Engineer: The site on RecO, a DNA repair protein from Clostridia, is mostly greasy helical surface with several arginines around it. How does a 65-residue minibinder cover the one while accommodating the other?

The target sequence is: MTGAPAEARCIYIMLSRTNTGIGRIIRLFLRTSRYNHVSAALDGRLFLLYSFSRARKDSPFSGGFVQEYPSRYLAMGQNVEVKVFRVPLCAQEYSTVLNKLSYCRAHRKEMLYNLLDAILLPFHKRYPLADAYTCLAFSAYLLGMEDVSSIGALEERLAPHLIYEGDLRSVIPYDKTVAAEAEERTYFERRGRIAAVRDFFALCGGLWARRAGF

The starting binder is: MEEKYIDEFMKFLEKNGLLDKVIKFIEGELTSDEKFELTVELKKYMKKYPKNGYFDFFFIILLAI

Analyst: Every structure and outcome here is a model's prediction, untested by experiment. Each round changes the binder and is compared with the parent, the best design so far. Residue numbers above 65 always belong to the target.

Engineer: The first round changes I to L at position 6, against R198, F201 and A202, and I to Y at position 61, against L115, F200 and C204. True or false: this costs predicted binding.

Analyst: True, so the parent stays. L6 keeps the same partners, but Y61 keeps only F200. The bulky ring may fit poorly, though either change could be responsible.

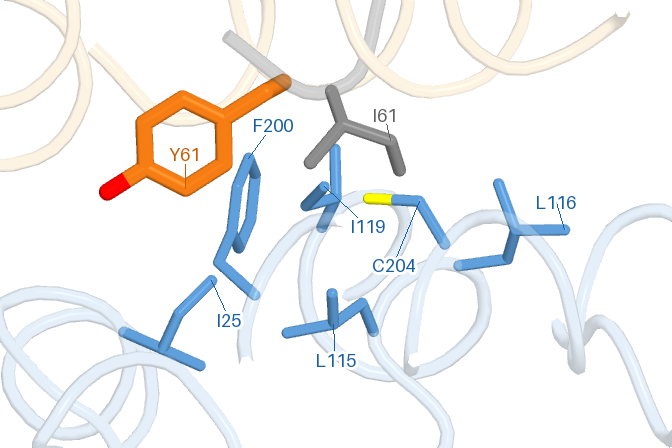
I to Y at position 61 near target L115, F200 and C204, with the old side chain gray, the new orange and target residues blue. Each close-up shows one of several predicted models, with close polar atoms joined by dashes; the text follows the consensus of the predictions, so the two can differ.

Engineer: Next come F to L at position 9, which lies on F201, and G to E at position 53, whose backbone hydrogen-bonds to W208. Does the binder attach better?

Analyst: Yes, in the prediction, and this becomes the parent. L9 still meets F201, while E53 rests against W208. Glutamate may add surface and steady the helix relative to glycine, but the credit is shared.

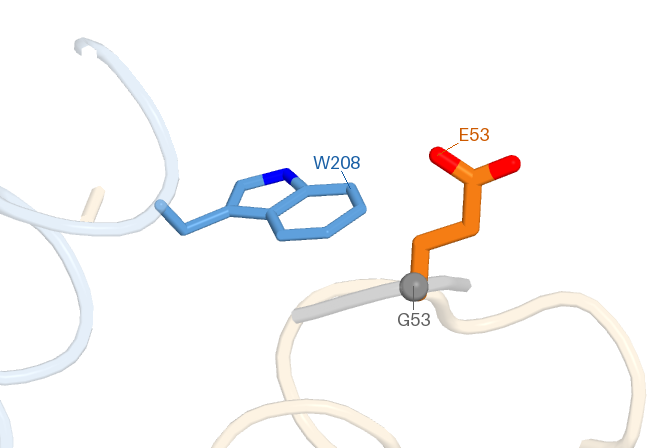
G to E at position 53, beside target W208.

Engineer: Take I to M at position 23, on R193, and E to Q at position 53, on W208. How does that compare with the parent?

Analyst: Predicted binding is comparable, so neither is kept. M23 also reaches I194, and Q53 adds a hydrogen bond to W208. The charge at 53 seems dispensable.

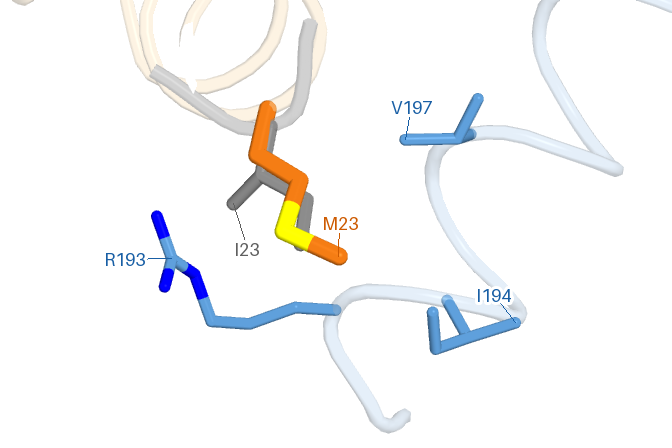
I to M at position 23, with target R193, I194 and V197.

Engineer: Now G to K at position 28, whose backbone hydrogen-bonds to target R24, and L to F at position 30, which grazes that arginine. Gain, loss or neutral?

Analyst: A predicted loss. F30 leans on target R24, but the hydrogen bond goes, and binder F25 and F58 leave F200. The loop may need glycine's flexibility, or may suffer from placing lysine near arginine.

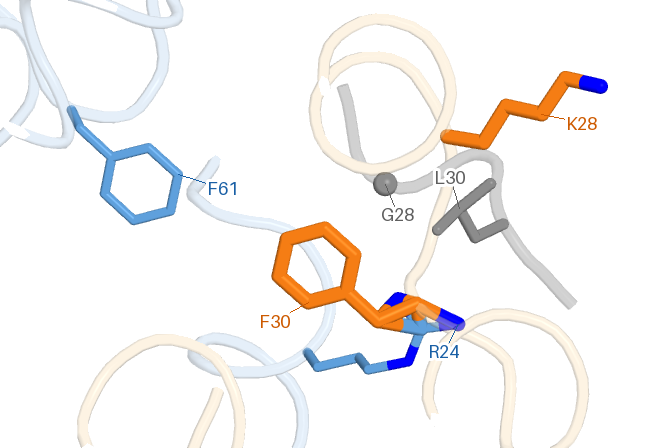
G to K at position 28 and L to F at position 30 near target R24 and F61, with the old binder laid onto the new pose.

Engineer: Consider D to N at position 7, salt-bridged to R198, and L to E at position 9, on F201. Would that mature affinity?

Analyst: No, predicted affinity erodes sharply, and the binder finds no reliable placement. Neutralizing the aspartate and putting charge against an aromatic ring could each hurt.

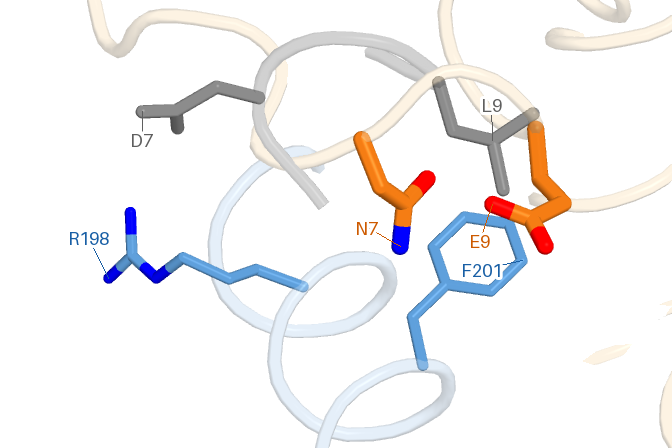
D to N at position 7 and L to E at position 9, with target R198 and F201.

Engineer: Then L to I at position 9, on F201, and L to A at position 19, on I194. True or false: binding suffers.

Analyst: True, as modelled. I9 still meets F201, but A19 only brushes I194. Alanine is probably too short, although isoleucine's branching may contribute.

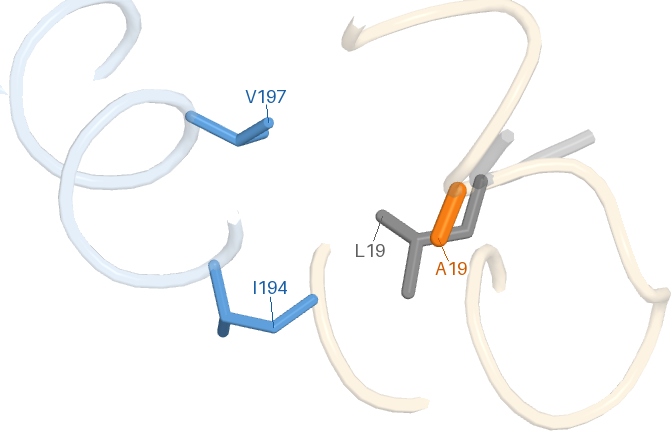
L to A at position 19, with target I194 and V197.

Engineer: Try I to V at position 26, among target P60, F61, V197 and F200, and F to M at position 57, against L116, C204, L207 and W208. Is attachment stronger?

Analyst: Yes, it is predicted to be, giving a new parent. Both keep their partners, and V26 adds A196. Slimmer nonpolar side chains may let the helices settle more snugly, though their effects cannot be separated.

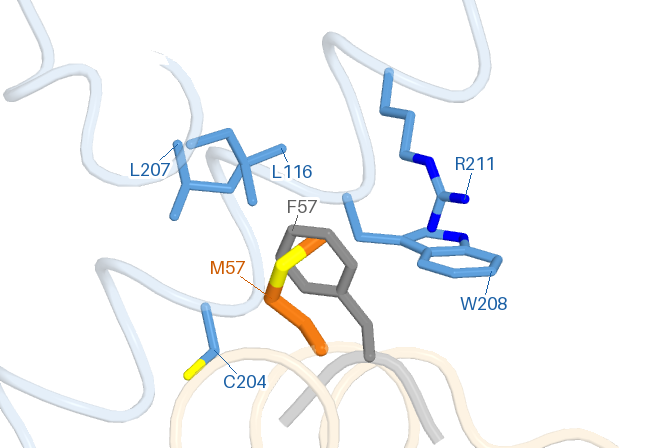
F to M at position 57, with target L116, C204, L207 and W208.

Engineer: What about V to W at position 26, in that same pocket, and F to L at position 58, on F200 and F201? Where does that stand against the parent?

Analyst: Predicted binding is far worse. W26 gains a backbone hydrogen bond to target R24 but loses A196, and L58 trades F200 for C204. Binder V22 also leaves V197 and F201, suggesting that tryptophan displaces its helix.

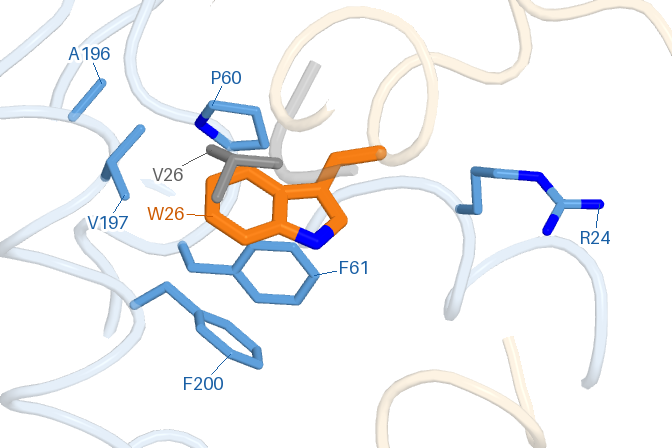
V to W at position 26, with target R24, P60, F61, A196, V197 and F200.

Engineer: Label this pair: M to L at position 10, on V197, R198 and F201, and V to R at position 26, again in its nonpolar pocket.

Analyst: A large predicted loss. L10 no longer reaches V197. R26 hydrogen-bonds to the backbone of target D58 but gives up target P60 and F200. One polar bond probably cannot repay the lost packing and a charge in greasy surroundings.

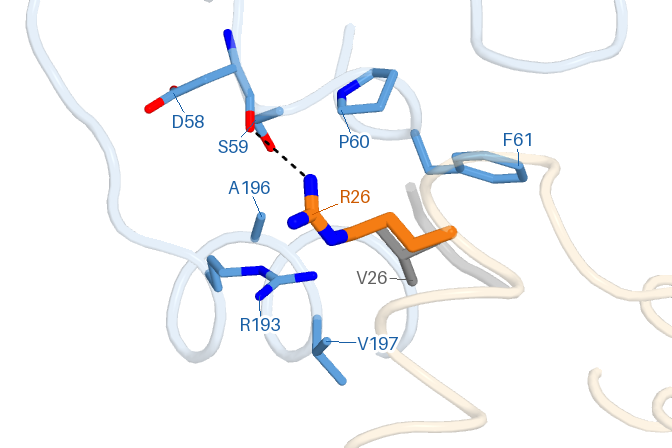
V to R at position 26, with target D58, P60, F61, A196 and V197.

Engineer: Does affinity mature with E to M at position 27, salt-bridged to R193, and I to V at position 61, on L115 and F200?

Analyst: No, computed affinity stays flat, and the parent stands. M27 lies against target P60, and V61 retains only F200. Binder E29 takes over the bridge to R193, which may compensate.

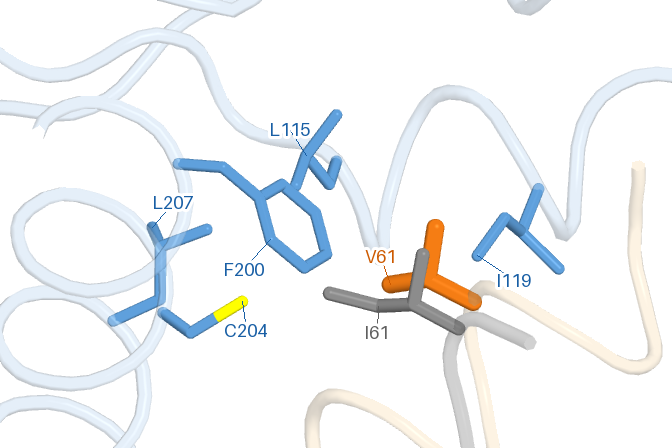
I to V at position 61, with target L115, I119 and F200.

Engineer: Next are E to Y at position 3, which skims R198, and M to R at position 57, on L116, C204, L207 and W208. True or false: some binding is forfeited.

Analyst: True, by the prediction. Neither new residue holds a lasting contact, and binder E53 slips off W208. Arginine probably cannot replace methionine in that hydrophobic patch.

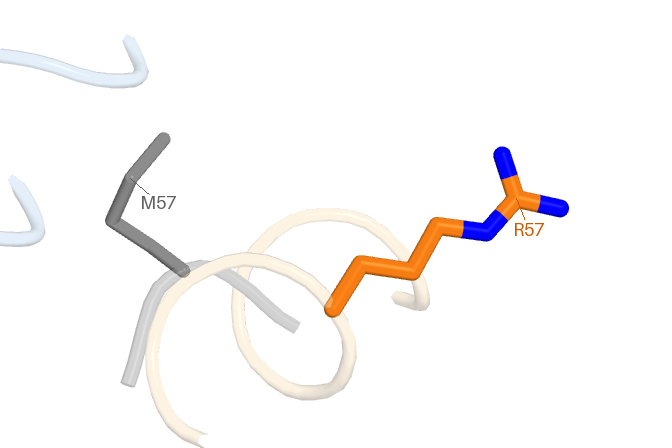
M to R at position 57, with the old binder laid onto the new pose and no target residue close enough to draw.

Engineer: Take I to N at position 6, on R198, F201 and A202, and I to Q at position 23, on R193 and V197. Does it hold on better?

Analyst: No, it is expected to attach much less well. N6 hydrogen-bonds to the backbone of R198 but abandons F201 and A202, while Q23 keeps its partners. Amides likely make poor cover for this nonpolar surface.

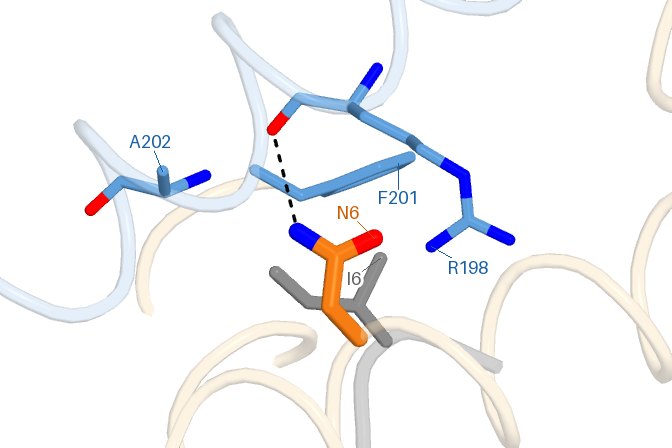
I to N at position 6, with target R198, F201 and A202.

Engineer: How does the binder compare after M to S at position 10, on V197, R198 and F201, and L to Q at position 19, lightly touching I194 and V197?

Analyst: It is predicted to bind far worse, with no dependable docking arrangement. Both changes make hydrophobic positions polar, which could weaken the interface or the binder's own fold.

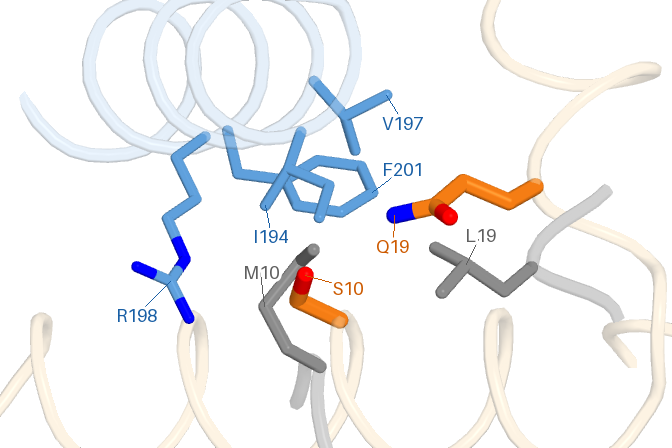
M to S at position 10 and L to Q at position 19, with target I194, V197, R198 and F201.

Engineer: Now M to S at position 1 and M to R at position 46, neither in steady contact with the target. Gain, loss or neutral?

Analyst: A predicted gain, and both carry forward. Neither new residue engages the target. Binder I65 picks up I119 while binder V22 loosens from V197 and F201, which does not explain the improvement.

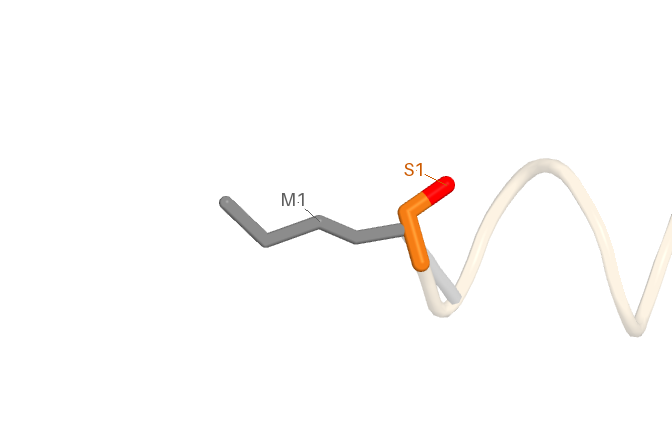
M to S at position 1, with no target residue near enough to draw.

Engineer: F to I at position 36 and V to E at position 40 also alter residues without lasting target contacts. Is that affinity-maturing?

Analyst: No, modelled affinity is level, so the parent stays. Both remain off the interface. Elsewhere, binder F25 and I65 gain contacts with target R24, perhaps offset by binder K35 nearing that like charge.

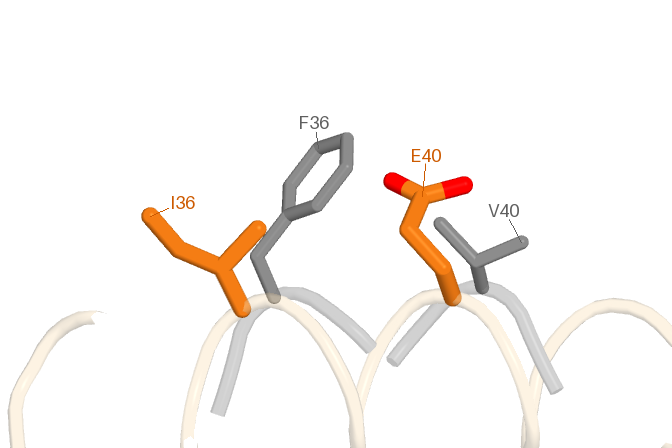
F to I at position 36 and V to E at position 40, with no target residue within drawing range.

Engineer: Consider V to W at position 22, grazing V197 and F201, and V to R at position 26, among target P60, F61, A196, V197 and F200. True or false: binding drops.

Analyst: True, steeply in the prediction, and no trustworthy pose emerges. Arginine at 26 again accompanies a large loss, suggesting a mismatch, though tryptophan may add crowding.

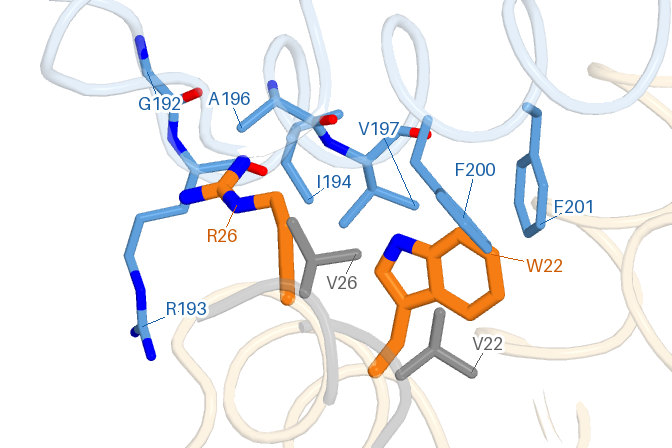
V to W at position 22 and V to R at position 26 near target V197, F200 and F201, with the variant laid onto the earlier pose.

Engineer: Is attachment improved by K to E at position 15, which has no steady target partner, and Y to M at position 54, on F201 and G205?

Analyst: No, it is predicted to be about as before, and neither is adopted. E15 stays off the interface, while M54 keeps both partners and adds C204. The aromatic ring appears replaceable.

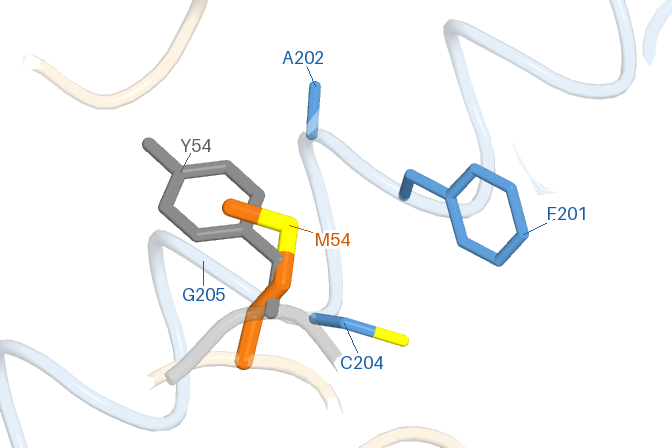
Y to M at position 54, with target F201, C204 and G205.

Engineer: And Y to M at position 54, on F201 and G205, paired with I to F at position 60, which just reaches R211? How does that compare?

Analyst: Predicted binding is comparable, leaving the parent in place. M54 holds the same partners and F60 meets L116. Extra contact at this edge apparently brings little.

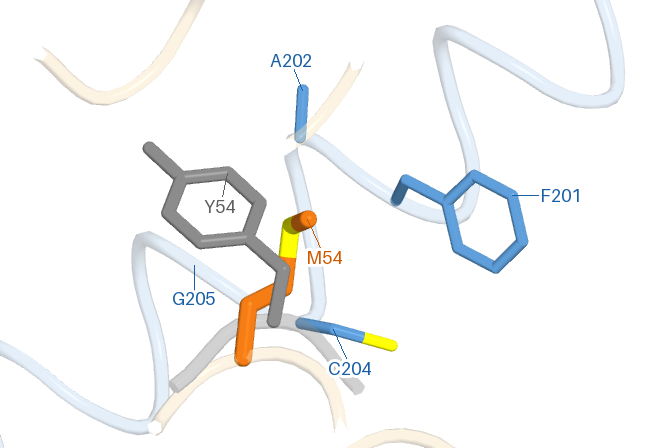
Y to M at position 54, beside target F201 and G205.

Engineer: Which design comes out best overall?

Analyst: The parent from round 14, carrying S1, L9, V26, R46, E53 and M57. Its modelled interface is confident, and it is predicted to bind far better than the start.

Its sequence is: SEEKYIDELMKFLEKNGLLDKVIKFVEGELTSDEKFELTVELKKYRKKYPKNEYFDMFFIILLAI

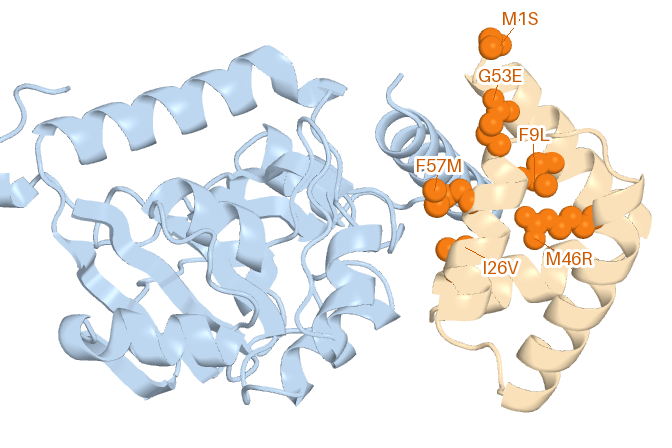
The final complex, with the target pale blue, the binder pale orange and side chains that differ from the start as orange spheres.

Engineer: So what does this target want from a binder?

Analyst: The predictions favor nonpolar cover over target V197, F200 and F201, supplied by binder I6, L9, M10, L13, I23, F25 and F58, with L19 reaching I194. Binder position 26 suits a compact hydrophobe such as valine, beside target P60 and F61. Position 57 suits methionine against L116, C204, L207 and W208, while binder I61, A64 and I65 cover L115 and I119 between them.

At the rim, binder D7 pairs with R198 and E27 with R193, although the latter looks replaceable. Position 53 accepts glutamate or glutamine, and 54 tyrosine or methionine. Because the changes come in pairs, these preferences are inferences. The predictions argue against large side chains at 26 and 61, shortening 19, and polar or charged residues at 6, 9, 10, 19, 26 and 57, even when they offer a new hydrogen bond.